# Shaping a minibinder against a Flavobacterium four-helix bundle

Our target was a four-helix bundle protein from Flavobacterium, possibly one domain of a longer chain. The binding site lay almost entirely on its helices, where aliphatic side chains and aromatic rings mingled with lysines and other polar residues.

The target sequence: MDENNSRITSKIVDNGTTDKPLNTKWDKCLIDYNNYTKEYIKHYKKSIEGNSNSLSKYPYMKAKSEALCAQLFDAQEKNFLTKKQIKMICKIQIKIANTCLT

The starting minibinder, 88 residues long: DKEEFKALEESEDEDEEELDEVIEELLEQFQDAIIAFKGGSNGENGLAKDERKSAKKLMARFFDFLKKQVSNKELREEIEELKKAFLA

Here is the predicted structure of the unmutated complex.
Amino acid sequence: MDENNSRITSKIVDNGTTDKPLNTKWDKCLIDYNNYTKEYIKHYKKSIEGNSNSLSKYPYMKAKSEALCAQLFDAQEKNFLTKKQIKMICKIQIKIANTCLT
Amino acid sequence: DKEEFKALEESEDEDEEELDEVIEELLEQFQDAIIAFKGGSNGENGLAKDERKSAKKLMARFFDFLKKQVSNKELREEIEELKKAFLA
């Protein structure tokens, strides 16, 4: 049982101003993007090695990953994302590129 | 390779690096990926072909995304040149 991210800090919102309206939403979107991307990469690599179960699974994971990526890009066109969120997008995208190019 | 993203959003009290610096470092990694992409294996394998096509479209959007995040003009031009090299 590991605490992923020991403290997700969906913590207390201040009593005075509750102005983080969209960042929690985008954190969840990013977590999903990361998770589907990891599953896509895993099953894609196994598919290339001949695993038929993975061959049937990775297109779904890819489609979910791509949809979340598009939502994240659209959100940032409106400047909704934080610097940490942007860094995370970059790291995930590099993993995809490295997988697809090798 | 089971490096999982560990500190997904662990700390919010400081940001260790400017975003431009992080992006610049990542562009070096993309340069390597672009060389591999263009050097090679355009395989006839339908799986790999489909994935490369998808990656190309996603990377084009990603380069545009990166340009909007960067405040340094020289870095923006570098991103644009990398985009052109990748798509050419």
């Amino acid at each position: 049982m590991d605490e992923n991210n020991s403290r997700i800090t969906s913590k207390i919102v201040d009593n005075g101003t509750t102005d983080k309206p969209l960042n929690t939403k985008w954190d969840k979107c990013l977590i999903d993007y990361n998770n589907y991307t990891k599953e896509y990469i895993k099953h894609y690599k196994k598919s290339i090695e001949g695993n038929s179960n993975s061959l049937s699974k990775y297109p779904y994971m890819k489609a979910k990953s791509e949809a979340l990526c598009a939502q994240l890009f659209d959100a940032q066109e409106k400047n909704f994302l934080t610097k940490k969120q942007i860094k995370m997008i970059c790291k995930i995208q590099i993993k995809i590129a490295n997988t697809c190019l090798t | 390779d089971k490096e999982e993203f560990k500190a997904l959003e662990e700390s919010e009290d400081e940001d260790e690096e400017e975003l431009d610096e992080v992006i610049e470092e990542l562009l070096e990694q993309f340069q390597d990926a672009i060389i591999a992409f263009k050097g090679g294996s355009n395989g006839e394998n339908g799986l790999a072909k489909d994935e490369r096509k998808s990656a190309k479209k996603l990377m084009a959007r990603f380069f545009d995304f990166l340009k909007k995040q960067v405040s340094n003009k020289e870095l923006r031009e570098e991103i644009e040149e990398l985009k052109k090299a990748f798509l050419a």

The structures and binding effects were all predicted, not measured, and could be mistaken.

A script chose the mutations, building each candidate on the best design so far, which I'll call the parent sequence. Every comparison was with that parent.

## Binder helices 2 and 3

We began with A36K, in binder helix 2. Binding after this mutation was predicted to be about the same. The alanine had no lasting partner, whereas the longer lysine reached T102 at the very end of the target chain. That extra contact apparently counted for little, and the starting design remained the parent sequence.

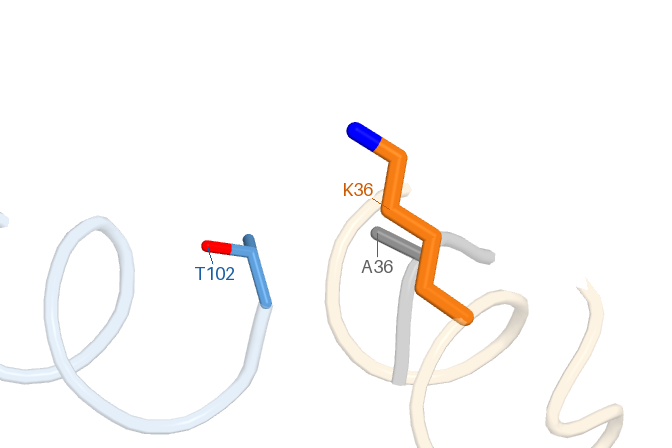
Binder mutation A36K beside target T102, with the old side chain in gray, the new one in orange and the target in blue. Throughout, dashed lines are the polar contacts of just the one model drawn; the description keeps to bonds found in a majority of the models.

The next candidate carried L47I, in helix 3. Following this mutation, the modelled complex was about equally stable. Leucine had rested against target Y44, S47, L55 and Y58, and isoleucine kept all but S47. Elsewhere, binder L8 left target M88, and binder R61 lost its salt bridge to target D74. The tyrosine-rich patch seemed to accept either hydrophobic shape, and the leucine stayed.

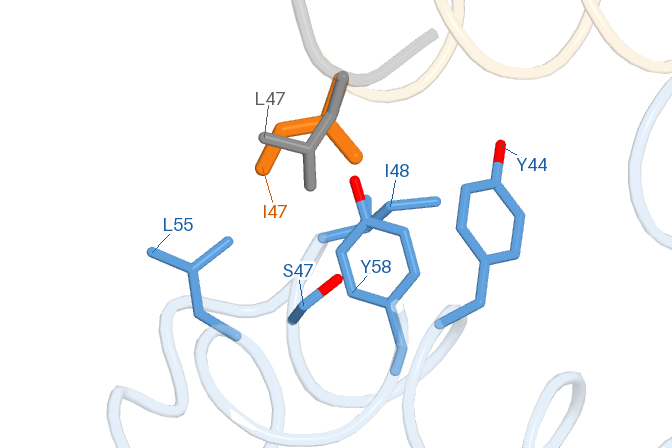
Binder mutation L47I among target Y44, S47, I48, L55 and Y58.

Then came D50E, in the same helix. Its predicted effect on binding was neutral. Glutamate offered the same charge on a longer arm, but neither acid engaged the target consistently. Binder R61 came away from target F73 and D74 without evident cost. The mutation was not kept.

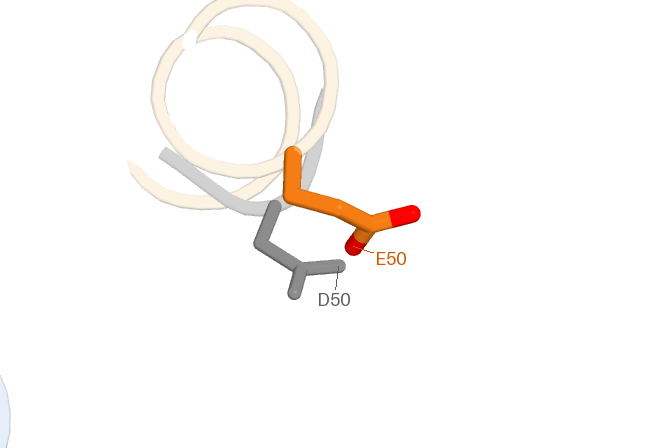
Binder mutation D50E, with no target residue near enough to draw.

## Binder helices 1 and 2

In helix 1, the candidate was E9M. Computed binding after this mutation was essentially unchanged. The glutamate had made no steady contact, and methionine only grazed target D27, an acid with little to offer a greasy side chain. The bridge from binder R61 to target D74 dropped out again, and the parent sequence stood.

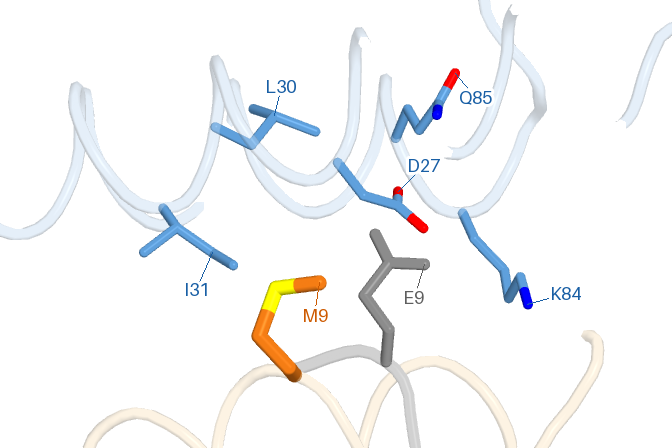
Binder mutation E9M near target D27, L30, I31, K84 and Q85.

Following F37M, in helix 2, the complex was predicted to be about as stable as before. Both side chains lay against target L101, which suggested that this contact did not require a ring. Binder R52 also settled onto L101, while binder R61 lost its bridge to target D74. Phenylalanine was retained.

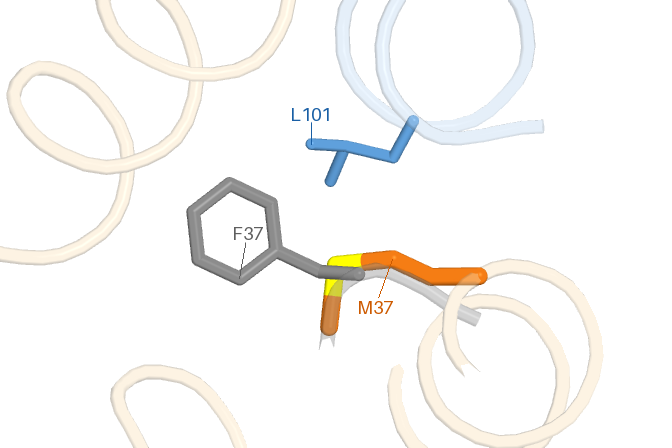
Binder mutation F37M beside target L101.

What about F30H, also in helix 2? Its modelled effect on binding was neutral. Histidine, a smaller and more polar ring, leaned on target I94 as phenylalanine had, perhaps enough to stand in for it. Binder F62 lost touch with target F73, and the bridge from binder R61 to target D74 was again absent. The parent sequence did not change.

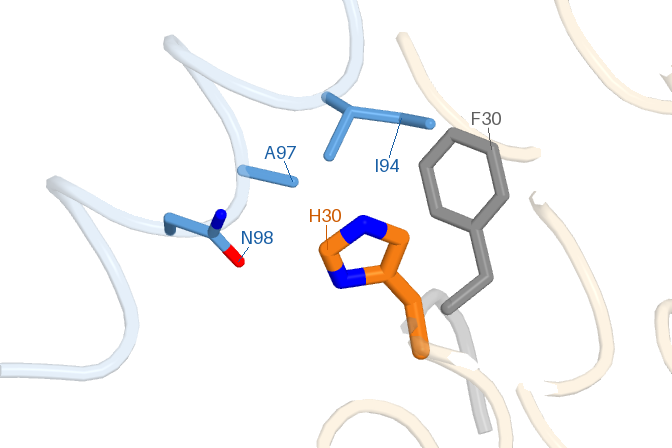
Binder mutation F30H with target I94, A97 and N98.

## Around target K62 and K87

One candidate combined D15P, in the loop before helix 2, with E51Q, in helix 3. Binding after the pair was predicted to be about the same. Proline brushed target K87, where aspartate had had no regular partner. E51 had been well connected, nestling among target Y40, Y44, Y58 and K62, with a hydrogen bond to Y40 and a salt bridge to K62. Uncharged glutamine only skimmed target Y40, Y44, K62 and C100.

Binder L47 also slipped off target S47 and L55, while binder R61 gained a salt bridge to target E77. The contacts did not readily explain why so much could be lost so cheaply, and one mutation may have masked the other. Neither was kept.

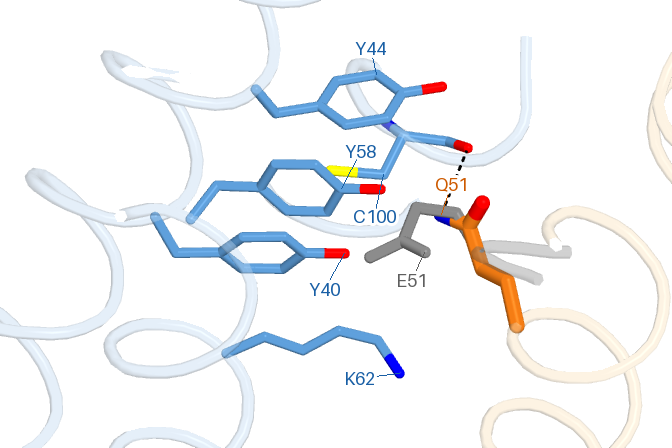
Binder mutation E51Q among target Y40, Y44, Y58, K62 and C100.

Following E17D, early in helix 2, the computed complex was about equally stable. The shorter acid gave up a faint, presumably dispensable contact with target K87. Binder E9 gained a backbone hydrogen bond with target K84, and binder R61 lost its bridge to target D74. We stayed with the starting design.

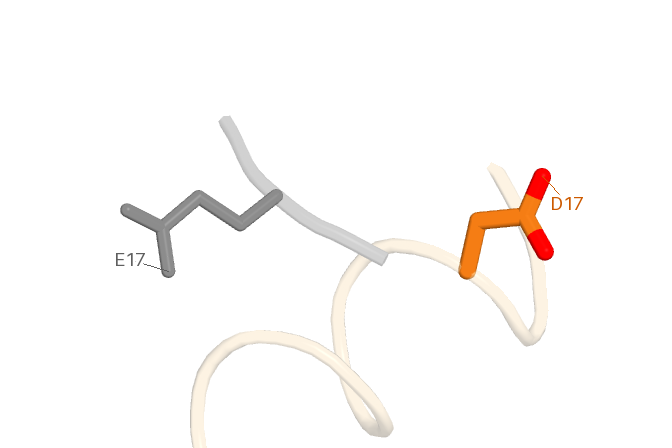
Binder mutation E17D, with the old binder laid onto the new pose and no target residue close enough to draw.

## The target face from F73 to Q93

Next was F62L, in helix 3. Its predicted effect on binding was favorable. Leucine met the same target residues as phenylalanine, namely F73, C90 and Q93. One turn along, binder L66 now packed against target C90, although the bridge from binder R61 to target D74 was lost. My reading was that a smaller hydrophobic side chain let the helix seat more comfortably. This candidate became the parent sequence.

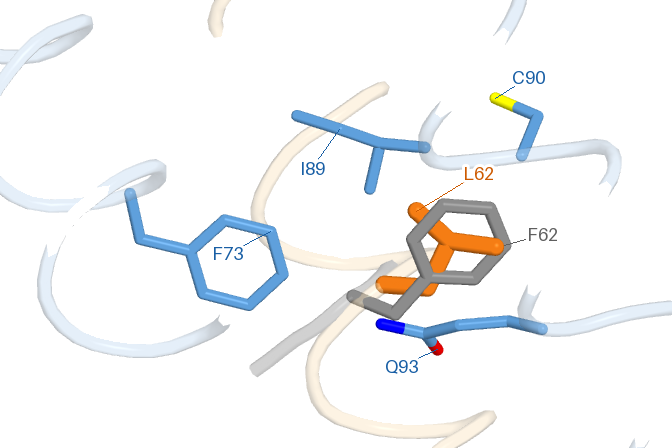
Binder mutation F62L with target F73, I89, C90 and Q93.

On that background came L19F and V22A, both in helix 2. Binding after these mutations was predicted to be stronger. Phenylalanine kept leucine's contacts with target K83 and I86 and added K87, while alanine largely withdrew from K87, where valine had sat. Further away, binder E51 picked up target C100, binder L58 picked up target Q93 and I96, and binder Q29 left target I94.

The hydrocarbon stems of the lysines plausibly made a good bed for a ring, and trimming position 22 may have made room for it. Neither mutation was tested alone, so the credit went to the pair, and both entered the parent sequence.

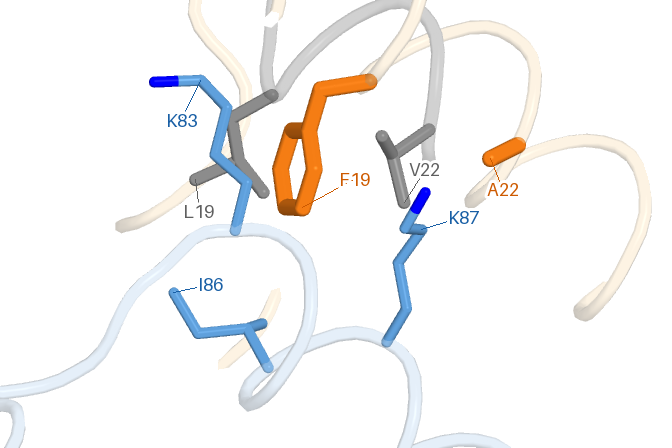
Binder mutations L19F and V22A beside target K83, I86 and K87.

## Binder helix 3 and its neighbors

L47I was then tried on this parent sequence. Following the mutation, the modelled complex was about as stable as its parent. Here leucine touched target S47, L55 and Y58, and isoleucine exchanged S47 for Y44 and I48. As before, moving the side chain's branch point seemed merely to rearrange the packing, and leucine stayed.

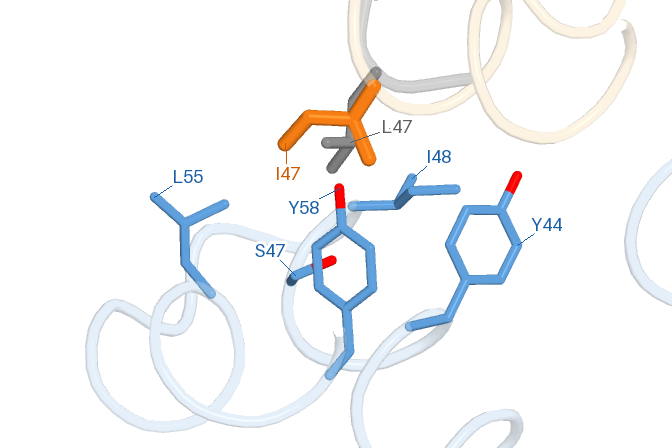
Binder mutation L47I with target Y44, S47, I48, L55 and Y58.

Another candidate paired A48V with L66D, toward opposite ends of helix 3. Their predicted effect on binding was severely detrimental. Position 48 went from a glancing contact with target Y44 to packing against target I48. At position 66, leucine had lightly touched target I86 and C90, and aspartate lightly touched C90 and Q93. Binder F5, I23 and L26 gained contacts with target N34, C90 and I94 respectively, while binder E51 lost target C100 and binder R52 lost target L101.

I suspected the aspartate, a poor helix former that put a charge beside a largely nonpolar surface. With two simultaneous changes, however, the valine could not be cleared. Both were discarded.

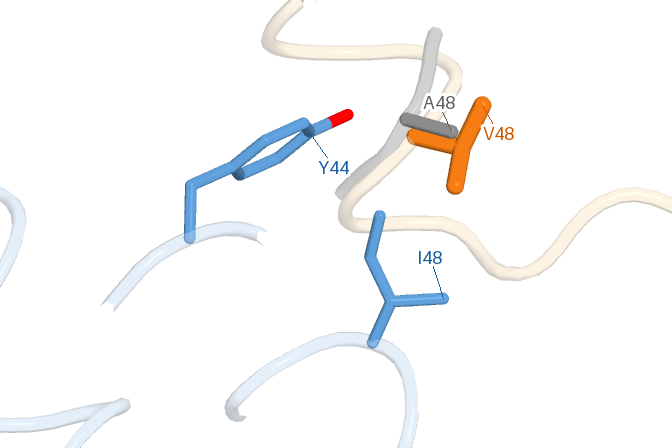
Binder mutation A48V near target Y44 and I48.

In helix 4, the candidate was E74S. Binding after this mutation was expected to be about the same. Neither glutamate nor serine held on to the target, so removing the charge probably mattered little to the interface. It was not carried forward.

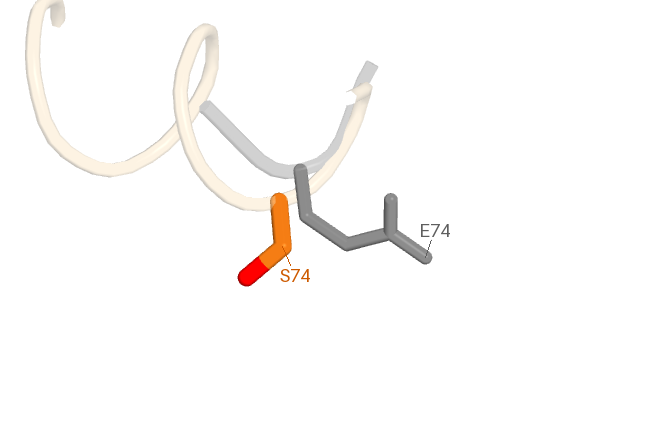
Binder mutation E74S, with no target residue within drawing range.

## Along the target from K87 to L101

Following L26F, in the middle of helix 2, the complex was predicted to be less stable. Leucine had rested on target C90, and phenylalanine spread across K87, C90, K91 and I94. Binder Q29 and F65 also gained target I94 and I89 respectively, but binder L62 lost target C90. The bulky ring may have crowded the spot where helices 2 and 3 met the target, so that touching more residues meant fitting less well. Leucine was retained.

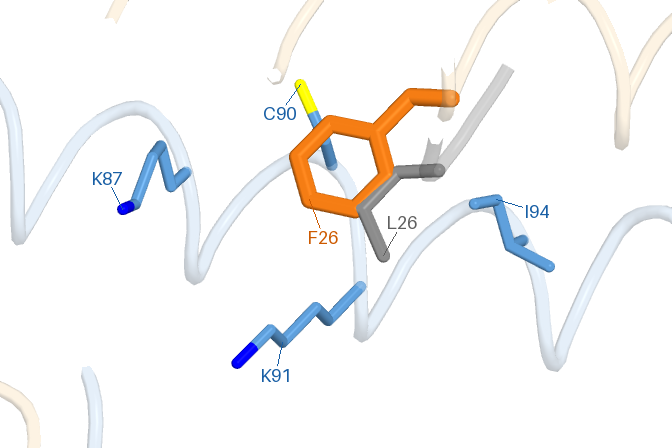
Binder mutation L26F among target K87, C90, K91 and I94.

Then came F86L, near the end of helix 4. Its computed effect on binding was favorable. Phenylalanine had pressed against target L101, whereas leucine scarcely reached it. The gains appeared in helix 2, where binder L26 and Q29 met target I94 and binder F30 met target C90, although binder E51 lost target C100. Removing bulk at one end may have let helix 2 lie more snugly along the target. F86L joined the parent sequence.

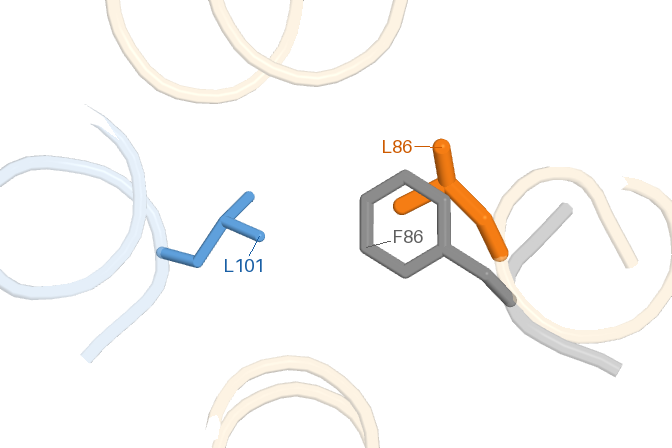
Binder mutation F86L beside target L101.

## The salt bridges to target K87 and K62

The next candidate combined E14L, in the loop before helix 2, with E51A, in helix 3. Binding after these mutations was predicted to be about the same. At position 14, leucine kept target K83 and added K84, but could not preserve the salt bridge to K87. At position 51, alanine touched only target Y44 and C100, giving up Y58, the hydrogen bond to Y40 and the salt bridge to K62.

Binder F19 and L26 also left target K87, and binder K68 lost its bridge to target E77. In exchange, binder D1 gained a hydrogen bond to target N34 and a bridge to K95, and binder E4 bridged to target K91. These gains may have offset the losses, or the original bridges may have been worth little in competition with water. Neither mutation was kept.

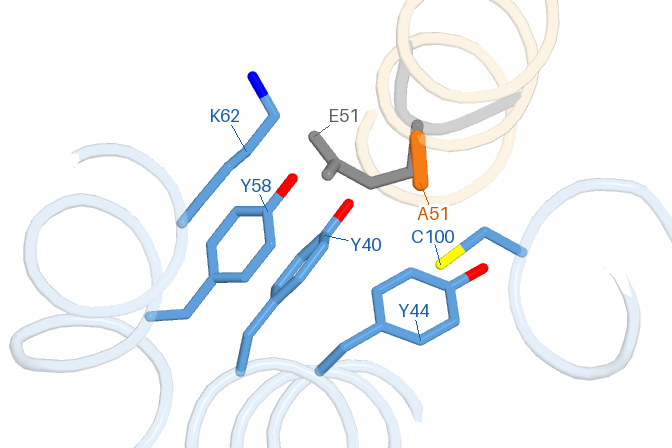
Binder mutation E51A among target Y40, Y44, Y58, K62 and C100.

## The whole interface

The best design carried F62L, L19F, V22A and F86L. Its predicted binding was far better than that of the starting design, and its interface was modelled with confidence.

Its sequence: DKEEFKALEESEDEDEEEFDEAIEELLEQFQDAIIAFKGGSNGENGLAKDERKSAKKLMARLFDFLKKQVSNKELREEIEELKKALLA

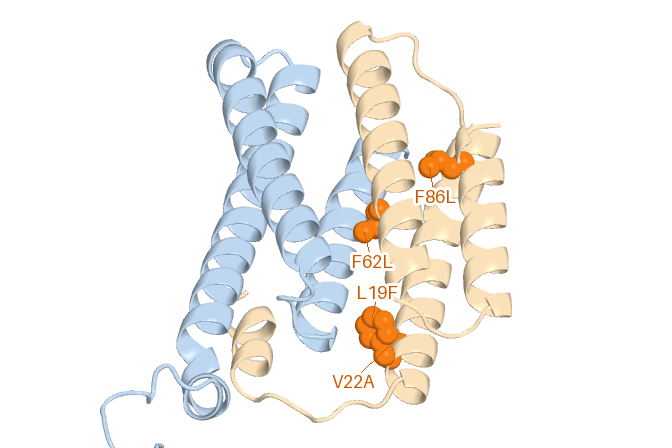
The whole final complex, with the target in pale blue, the binder in pale orange and the side chains that differ from the start as orange spheres.

So what did this target want? The predictions favored well-fitted hydrophobic side chains along its stretch from K83 to L101. From binder helix 2, F19 covered target K83, I86 and K87, L26 and F30 lay over target C90 and I94, and F37 met target L101. From helix 3, binder L58, M59, L62, F65 and L66 completed that surface and extended it to target F73.

Size appeared to matter position by position. The predictions favored an aromatic ring at binder position 19 together with a small residue at 22, but leucine over phenylalanine at 26, 62 and 86. They tolerated histidine at 30, methionine at 37 and isoleucine at 47.

Around this core, binder E14, E51 and K68 formed salt bridges, and S54 and Q69 formed hydrogen bonds. Yet the paired mutations that replaced E14 or E51 left predicted binding about level, as did single changes at positions with little or no target contact. What the predictions advised against was a bulky ring at position 26 and the combination of valine at 48 with aspartate at 66, most plausibly because the surface around target C90 suited moderately sized, uncharged partners.